# Side-chain swaps in a nanobody against an Acidaminococcus ribonuclease P protein

The site on this ribonuclease P protein component from Acidaminococcus poses a problem of mixed chemistry. Valines and aromatic rings on its strands lie beside helices bearing polar and charged groups, so a binder has to cover greasy surface without burying charges that lack a partner. All structures and binding effects described here come from structure prediction, with no laboratory measurement behind them.

Target sequence: MPRKNTYTQAHRVKAHEDFQKIHDKGQSVVDGYGVFYFLPSPHDHSQLGTAVGKKLGNAVLRNKIKRRMRETFRQHQYRLKKPVSIVWVARRRLAHAPFAMYETVFLRLAKKAGLL

Starting nanobody: QVQLVESGGGLVQPGGSLRLSCAASGSIPDYSRLGWYRQAPGKQRELVAHIGLLDYTKYADSVKGRFTISRDNAKNTVYLQMNSLKPEDTAVYYCNERPPPEGSGAGSRGEEYESWGQGTQVTVSS

Co-folded model of the target and the binder:
């Protein structure tokens, strides 16, 4: 039985060129914790790329932030009203935030973007 | 809007080097796209290089291997190191910044919020 909150290779924005395309051509919204860049998905499902700059911390911390972003996307992507490819940029405040805040930030940015 | 000021242009012989700097009047977020464009007389402005998310770079084919874009966010400055200069590199070089929109509740494209410098002349002549 397929699970509705899976996060597979198909759900990832993987190529450097795809990240650049979304950053260059996409719409964007911003708050104090993060930025969404987004375009309509070329697939029947949404995709997430995570952007966590080196200034936010060492590799261990950055990977932790990415895992939390992916888990939040996995849990809440069903709320998105249309398939969308999102690059989610972490700002410093997100790096220092508890995991519960990731849901709040994701949903707030998605609402600002008209994706809910 | 951020004010951008280019410097470092000048006259140089073919094969020479120049380093362009672009200083911003305020903080540039690390998620903004920064770039260098150039415009030769009678031609359209063209991309030379840009640096974006995660410091990913892109270069025009004509400058690959010769030019290097970099940024120093602490100094709010973007650089263009130009080596092995050729006469066809002669142009006015412009610095550019494209941020995400601030304060908006709706998504928008960053093109409306781009900032441009005044330009600096680079002349490569024997």
């Amino acid at each position: 039985m397929p699970r509705k909150n899976t996060y597979t290779q198909a759900h990832r924005v993987k190529a450097h060129e795809d990240f650049q395309k979304i950053h260059d051509k996409g719409q964007s919204v911003v708050d104090g914790y993060g930025v969404f860049y987004f375009l309509p998905s070329p697939h029947d499902h949404s995709q997430l790329g995570t952007a966590v700059g080196k200034k936010l911390g060492n590799a261990v911390l950055r990977n932790k932030i990415k895992r939390r972003m992916r888990e939040t996307f996995r849990q809440h992507q069903y709320r998105l009203k249309k398939p969308v490819s999102i690059v989610w940029v972490a700002r410093r405040r997100l790096a220092h935030a508890p995991f519960a805040m990731y849901e709040t930030v994701f949903l707030r940015l998605a609402k600002k973007a008209g994706l809910l | 809007q951020v004010q951008l000021v280019e410097s470092g242009g000048g006259l140089v012989q073919p094969g020479g080097s120049l380093r362009l700097s672009c200083a911003a009047s305020g903080s540039i977020p690390d998620y903004s796209r920064l770039g260098w464009y150039r415009q030769a007389p009678g031609k359209q402005r063209e991309l030379v290089a840009h640096i974006g998310l995660l410091d990913y770079t892109k270069y025009a084919d004509s400058v690959k291997g010769r030019f290097t874009i970099s940024r120093d966010n602490a100094k709010n400055t973007v650089y263009l190191q130009m080596n092995s200069l050729k006469p066809e590199d002669t142009a006015v070089y412009y610095c550019n910044e494209r941020p995400p929109p601030e304060g908006s509740g709706a998504g928008s494209r960053g093109e409306e919020y781009e900032s441009w410098g005044q330009g600096t002349q680079v002349t490569v002549s024997s």

Residues are numbered sequentially along each chain, not by an antibody scheme. Each variant is built on the current lead and compared with it.

## Tyrosine in place of Gly107

The predicted verdict on tyrosine in place of Gly107 is an impaired binder. This CDR3 glycine only grazes the target. The tyrosine reaches target Val29, Phe38 and Ala113 and hydrogen-bonds to the Ala113 backbone, but the binder's Ser108 loses its backbone hydrogen bond with target Ser28. The ring may gain its contacts at the expense of the loop's fit.

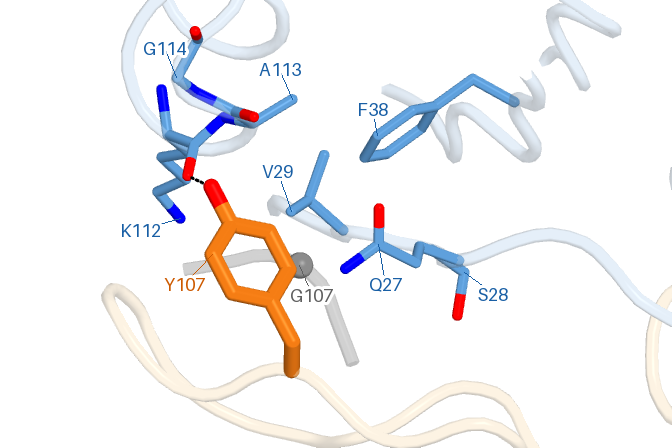
Tyrosine in place of Gly107 near target Ser28, Val29, Phe38 and Ala113, with the old side chain gray, the new one orange and target residues blue. Throughout, dashed lines are the polar contacts of just the one model drawn; only those that persist from model to model count as bonds in the text.

## Phenylalanine in place of Tyr31

For phenylalanine in place of Tyr31, the computed binding outlook is strongly negative. The CDR1 tyrosine lies against target Val35, Val89 and Arg91, while its backbone hydrogen-bonds to target His23 and Tyr37. The variant cannot be placed reliably on the target. Only a hydroxyl has gone, and the contacts do not explain so large an effect.

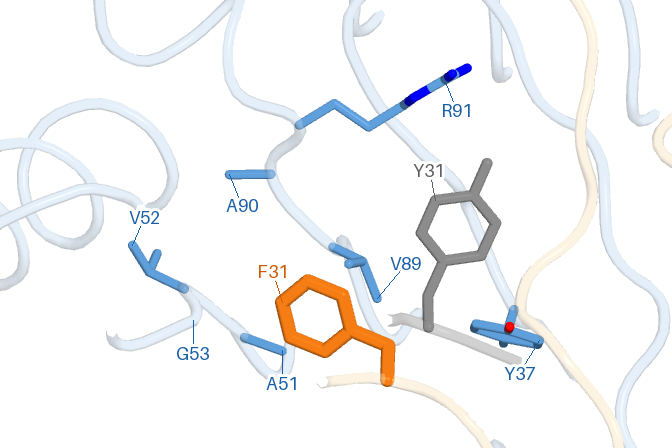
Phenylalanine in place of Tyr31, with target Tyr37, Val89 and Arg91.

## Isoleucine in place of Thr57

Isoleucine in place of Thr57 is predicted to make a worse binder. The threonine, in CDR2, just brushes target His16 and Gln20, and isoleucine finds no lasting contact. A greasy group probably has little to gain at this polar edge.

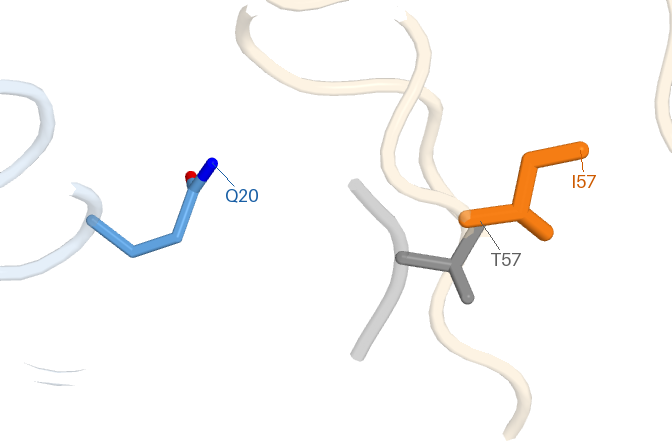
Isoleucine in place of Thr57, with target Gln20.

## Threonine in place of Leu53

With threonine in place of Leu53, the modelled nanobody appears to bind far less tightly. The CDR2 leucine nestles against target His23, Tyr37 and Val89, and the variant has no dependable bound arrangement. Threonine is shorter and more polar, so it presumably covers this patch poorly.

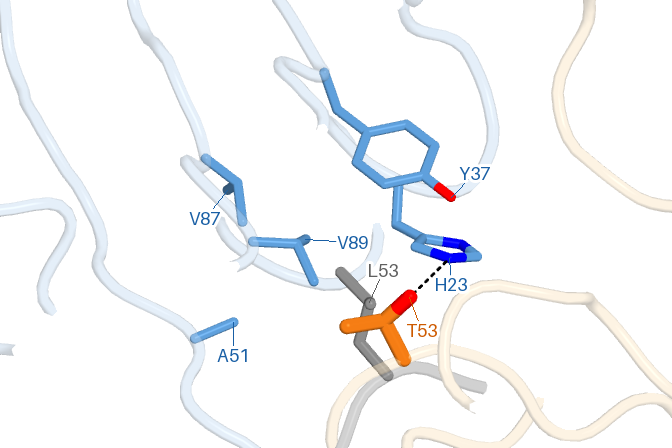
Threonine in place of Leu53, with target His23, Tyr37 and Val89.

## Valine in place of Pro99

Valine in place of Pro99 gives an improved binder in the prediction, and it becomes the current lead. Neither residue holds a steady target contact, but the surrounding CDR3 changes. The binder's Pro100 now meets target Ser28 and Val30, and its Glu102 forms a salt bridge with target Arg91. Meanwhile, binder Tyr31 loses target Val89, and binder Ser108 gives up its bond with target Ser28. Removing proline's backbone constraint plausibly lets the loop settle differently.

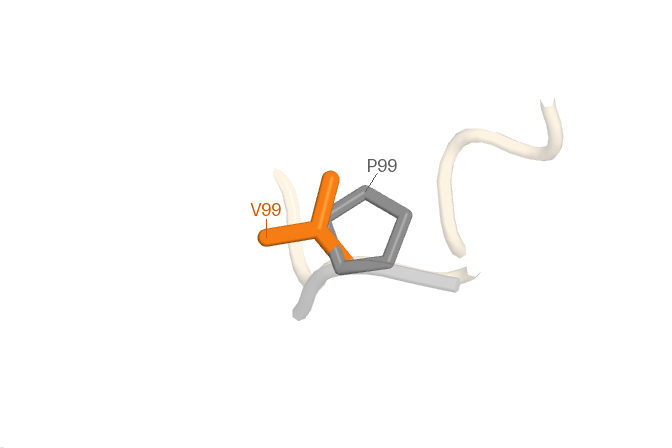
Valine in place of Pro99, with no target residue near enough to draw.

## Leucine in place of Gly103

The predicted outlook for leucine in place of Gly103 is markedly unfavorable. This CDR3 glycine skims target Val30, and leucine makes no consistent contact. The contacts leave the loss unexplained, though the loop may need backbone angles that glycine adopts more easily.

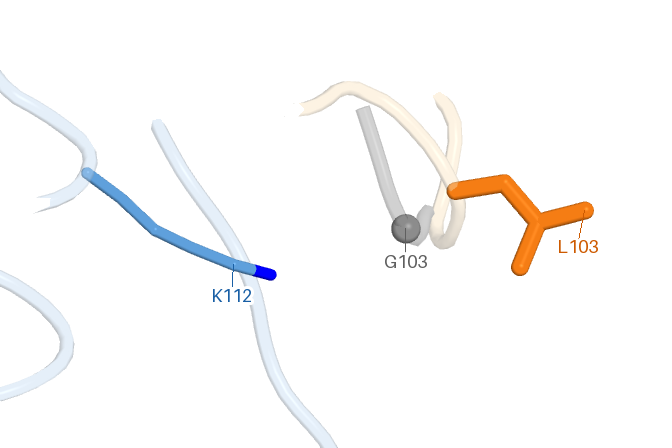
Leucine in place of Gly103, with target Lys112.

## Glutamine in place of Gly107

Against this target, glutamine in place of Gly107 leaves predicted binding about unchanged. In the current lead, the glycine shares a backbone hydrogen bond with target Ser28. Glutamine keeps no steady contact, and binder Arg98 loses its hydrogen bond to the backbone of target Asp24. Why these losses cost so little is unclear. The swap is not kept.

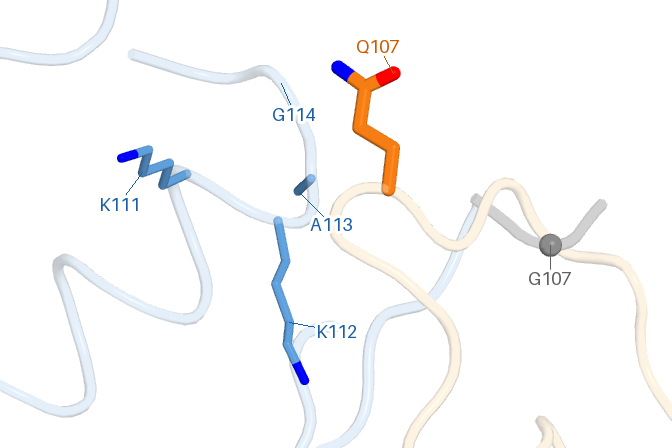
Glutamine in place of Gly107, with the previous binder overlaid on the new pose beside target Lys111, Lys112 and Ala113.

## Histidine in place of Arg98

With histidine in place of Arg98, binding is expected to be much weaker. The CDR3 arginine forms a salt bridge with target Asp24 and hydrogen-bonds to its backbone, whereas the variant yields no trustworthy complex. Histidine is shorter and mostly neutral. Since the previous variant tolerates losing the hydrogen bond, charge or reach is the likelier requirement.

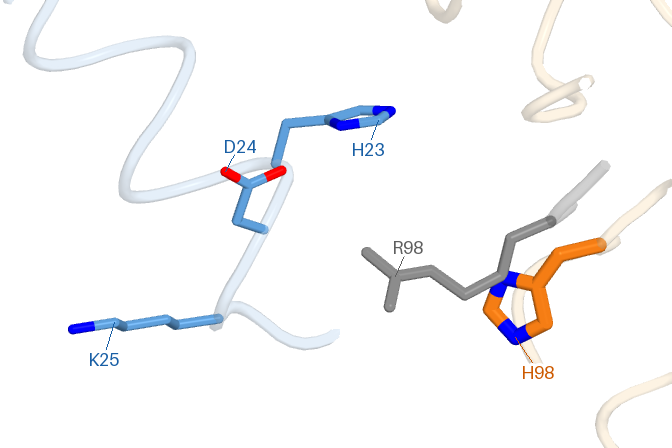
Histidine in place of Arg98, with target His23, Asp24 and Lys25.

## Lysine in place of Arg33

Lysine in place of Arg33 is predicted to give a roughly equivalent binder. The CDR1 arginine rests against target His23 and forms a salt bridge with target Asp24. Lysine instead touches both and hydrogen-bonds to their backbones. Elsewhere, binder Arg98 and Glu112 lose hydrogen bonds to target Asp24 and Ser28, respectively. Gains and losses seem to balance, and arginine stays.

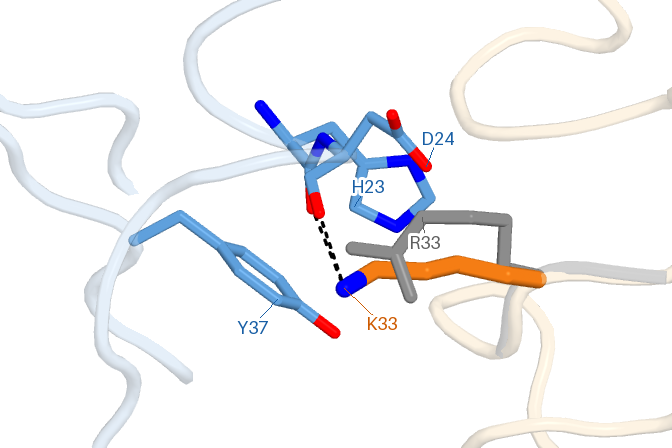
Lysine in place of Arg33, with target His23, Asp24 and Tyr37.

## Phenylalanine in place of Leu54

For phenylalanine in place of Leu54, the modelled outlook is negative. The CDR2 leucine touches target Ala51. The ring keeps that contact and adds target Phe19, but the neighboring binder Leu53 loses target Tyr37. The extra bulk may be nudging that leucine out of position.

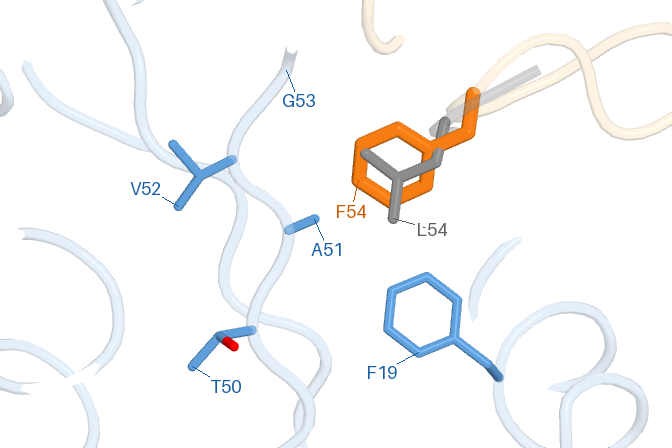
Phenylalanine in place of Leu54, with target Phe19 and Ala51.

## Isoleucine in place of Gly107

Isoleucine in place of Gly107 makes a better binder by prediction and is carried forward. The backbone hydrogen bond with target Ser28 survives, binder Ala106 gains one with target Lys112, and binder Tyr31 gains contact with target Tyr37. Binder Arg98 and Glu112 lose their hydrogen bonds to target Asp24 and Ser28.

The isoleucine adds no side-chain contact of its own. Unlike tyrosine and glutamine, it branches right next to the backbone, which may favor an extended shape suited to pairing with the target's strand.

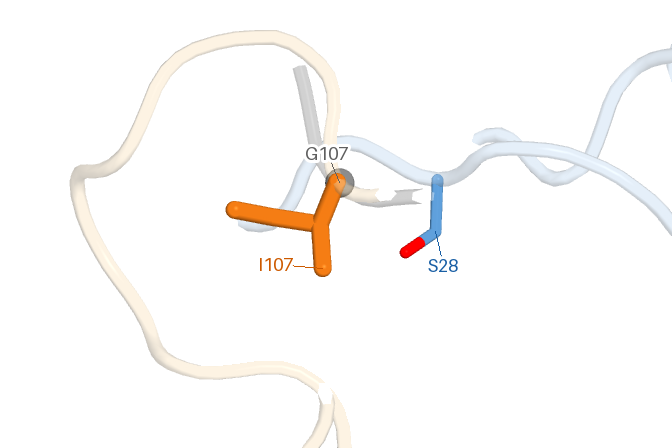
Isoleucine in place of Gly107, with target Ser28.

## Tryptophan in place of Tyr31

With tryptophan in place of Tyr31, the nanobody is predicted to bind about as tightly. Its backbone bonds to target His23 and Tyr37 persist, as do contacts with target Val35, Tyr37 and Arg91, while the larger ring trades target Val30 for Val89. The lead keeps tyrosine.

Tyrosine and tryptophan both carry a polar group that phenylalanine lacks. That could matter, but no side-chain hydrogen bond supports the idea, and phenylalanine was tried in an earlier lead.

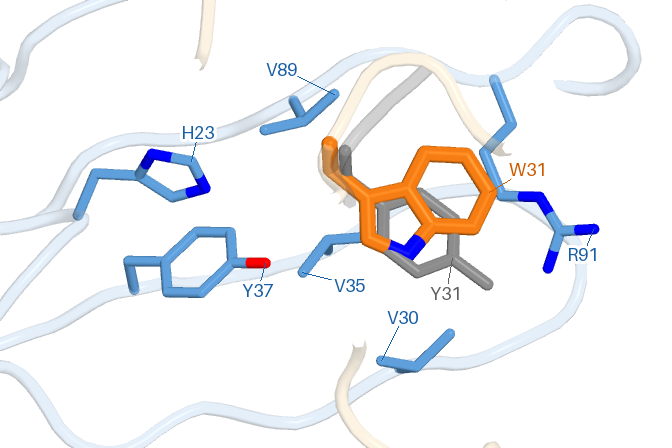
Tryptophan in place of Tyr31, with target His23, Val30, Val35, Tyr37, Val89 and Arg91.

## Proline in place of Asp30

The computed verdict on proline in place of Asp30 is near equivalence, so the lead stands. The CDR1 aspartate forms a salt bridge with target Lys55, while proline has no stable contact. Binder Glu102 picks up target Asp31, and binder Tyr31 loses target Tyr37. The salt bridge seems dispensable, perhaps because water competes for both charges.

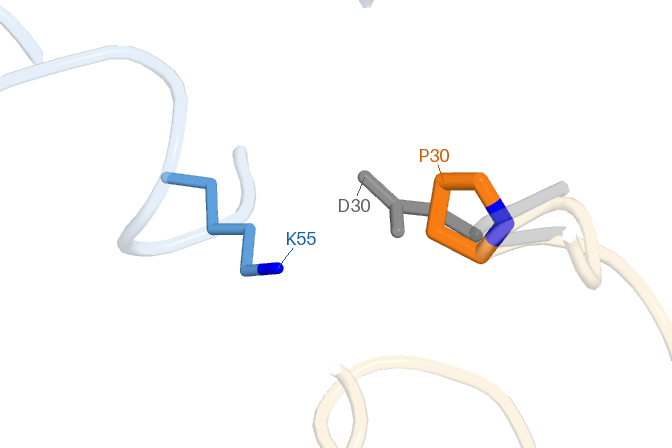
Proline in place of Asp30, with target Lys55.

## Lysine in place of Leu53

The outlook for lysine in place of Leu53 is predicted to be far worse. Leucine's contacts with target His23, Tyr37 and Val89 give way to a complex too uncertain to interpret. Lysine has length that threonine lacks, but it would probably bring an unpaired charge into a largely nonpolar patch.

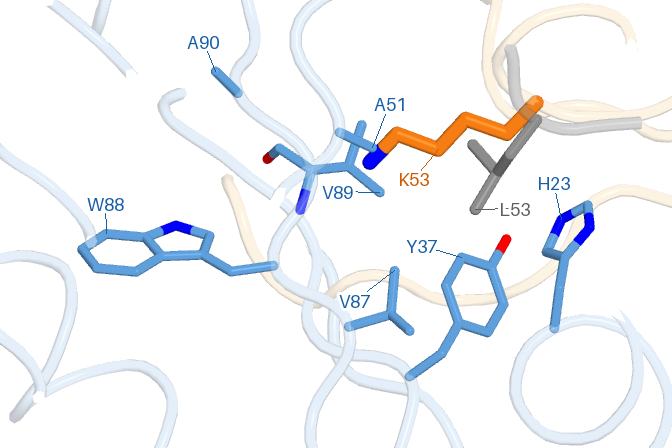
Lysine in place of Leu53, overlaid on the earlier design's pose, with target His23, Tyr37, Val87 and Val89.

## Arginine in place of Leu53

Arginine in place of Leu53 makes a much poorer binder in the model. Where leucine fits against target His23, Tyr37 and Val89, arginine gives no convincing placement. Taken together, the three swaps here suggest a need for a nonpolar side chain of about leucine's size.

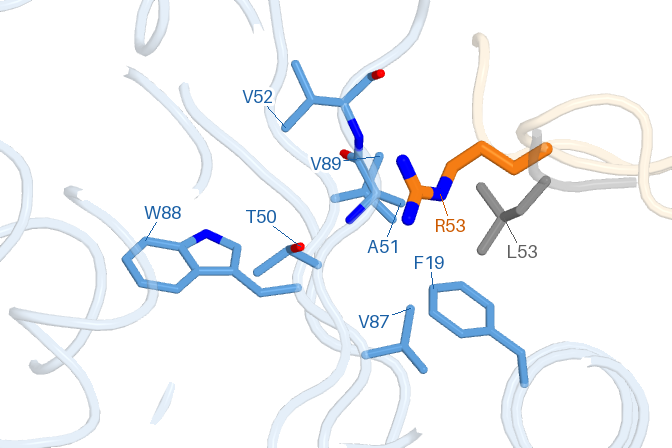
Arginine in place of Leu53, overlaid on the earlier design's pose, with target Phe19, Ala51, Val87 and Val89.

## Isoleucine in place of Ala106 and proline in place of Arg109

With isoleucine in place of Ala106 and proline in place of Arg109, the nanobody is predicted to bind more tightly, and both CDR3 swaps are kept. Position 106 exchanges its backbone bond with target Lys112 for contacts with target Gln27, Val29 and Ala113. The arginine hardly reaches target Asp24, whereas proline sits against target Lys25 and Gly26. Binder Leu53 gains a hydrogen bond from its backbone to target His23, and binder Tyr31 loses target Val30.

Added nonpolar contact and a stiffer loop could both help, but neither swap is tested alone, so the credit belongs to the pair.

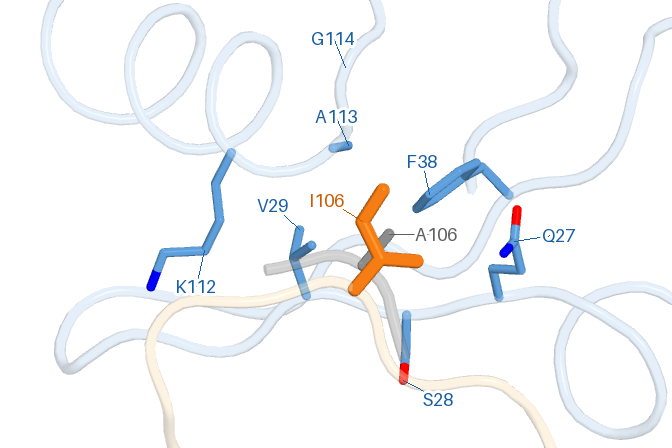
Isoleucine in place of Ala106, with target Gln27, Val29, Phe38, Lys112 and Ala113.

## The resulting design and what the target wants

The best design of the run carries Val99, Ile106, Ile107 and Pro109, all in CDR3. It is predicted to bind far better than the starting nanobody, and its interface is modelled with confidence.

Final nanobody: QVQLVESGGGLVQPGGSLRLSCAASGSIPDYSRLGWYRQAPGKQRELVAHIGLLDYTKYADSVKGRFTISRDNAKNTVYLQMNSLKPEDTAVYYCNERVPPEGSGIISPGEEYESWGQGTQVTVSS

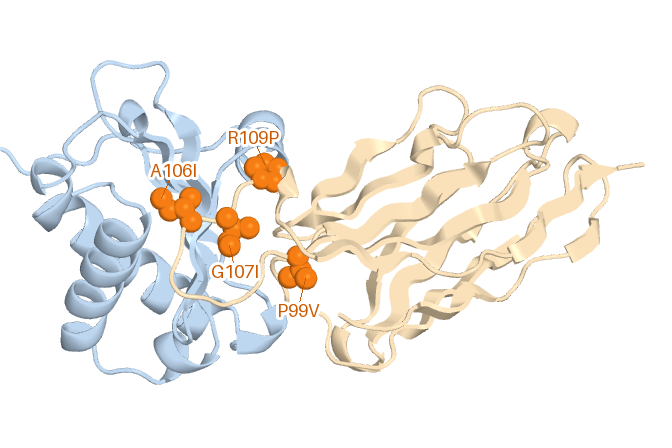
The final complex, with the target pale blue, the binder pale orange and side chains that differ from the start as orange spheres.

The predictions favor a core in which binder Leu53 covers target His23, Tyr37 and Val89, with tyrosine or tryptophan at binder position 31 against target Val35 and Arg91. Binder Leu54 and Tyr56 extend the interface toward target Phe19. Near target Asp24, long basic side chains are preferred: arginine at binder position 98, and arginine or lysine at 33.

In CDR3, they favor valine at 99, which accompanies the salt bridge from binder Glu102 to target Arg91, along with glycine at 103 and isoleucine at 107, whose backbone pairs with target Ser28. Ile106 and Pro109 are favored together, lying against the target's stretch from Lys25 to Val29.

On the binder, the predictions argue most strongly against polar or charged residues at 53, phenylalanine at 31, histidine at 98 and leucine at 103. Isoleucine at 57 is also disfavored, as are phenylalanine at 54 and tyrosine at 107, two rings that gain contacts while a neighbor loses one.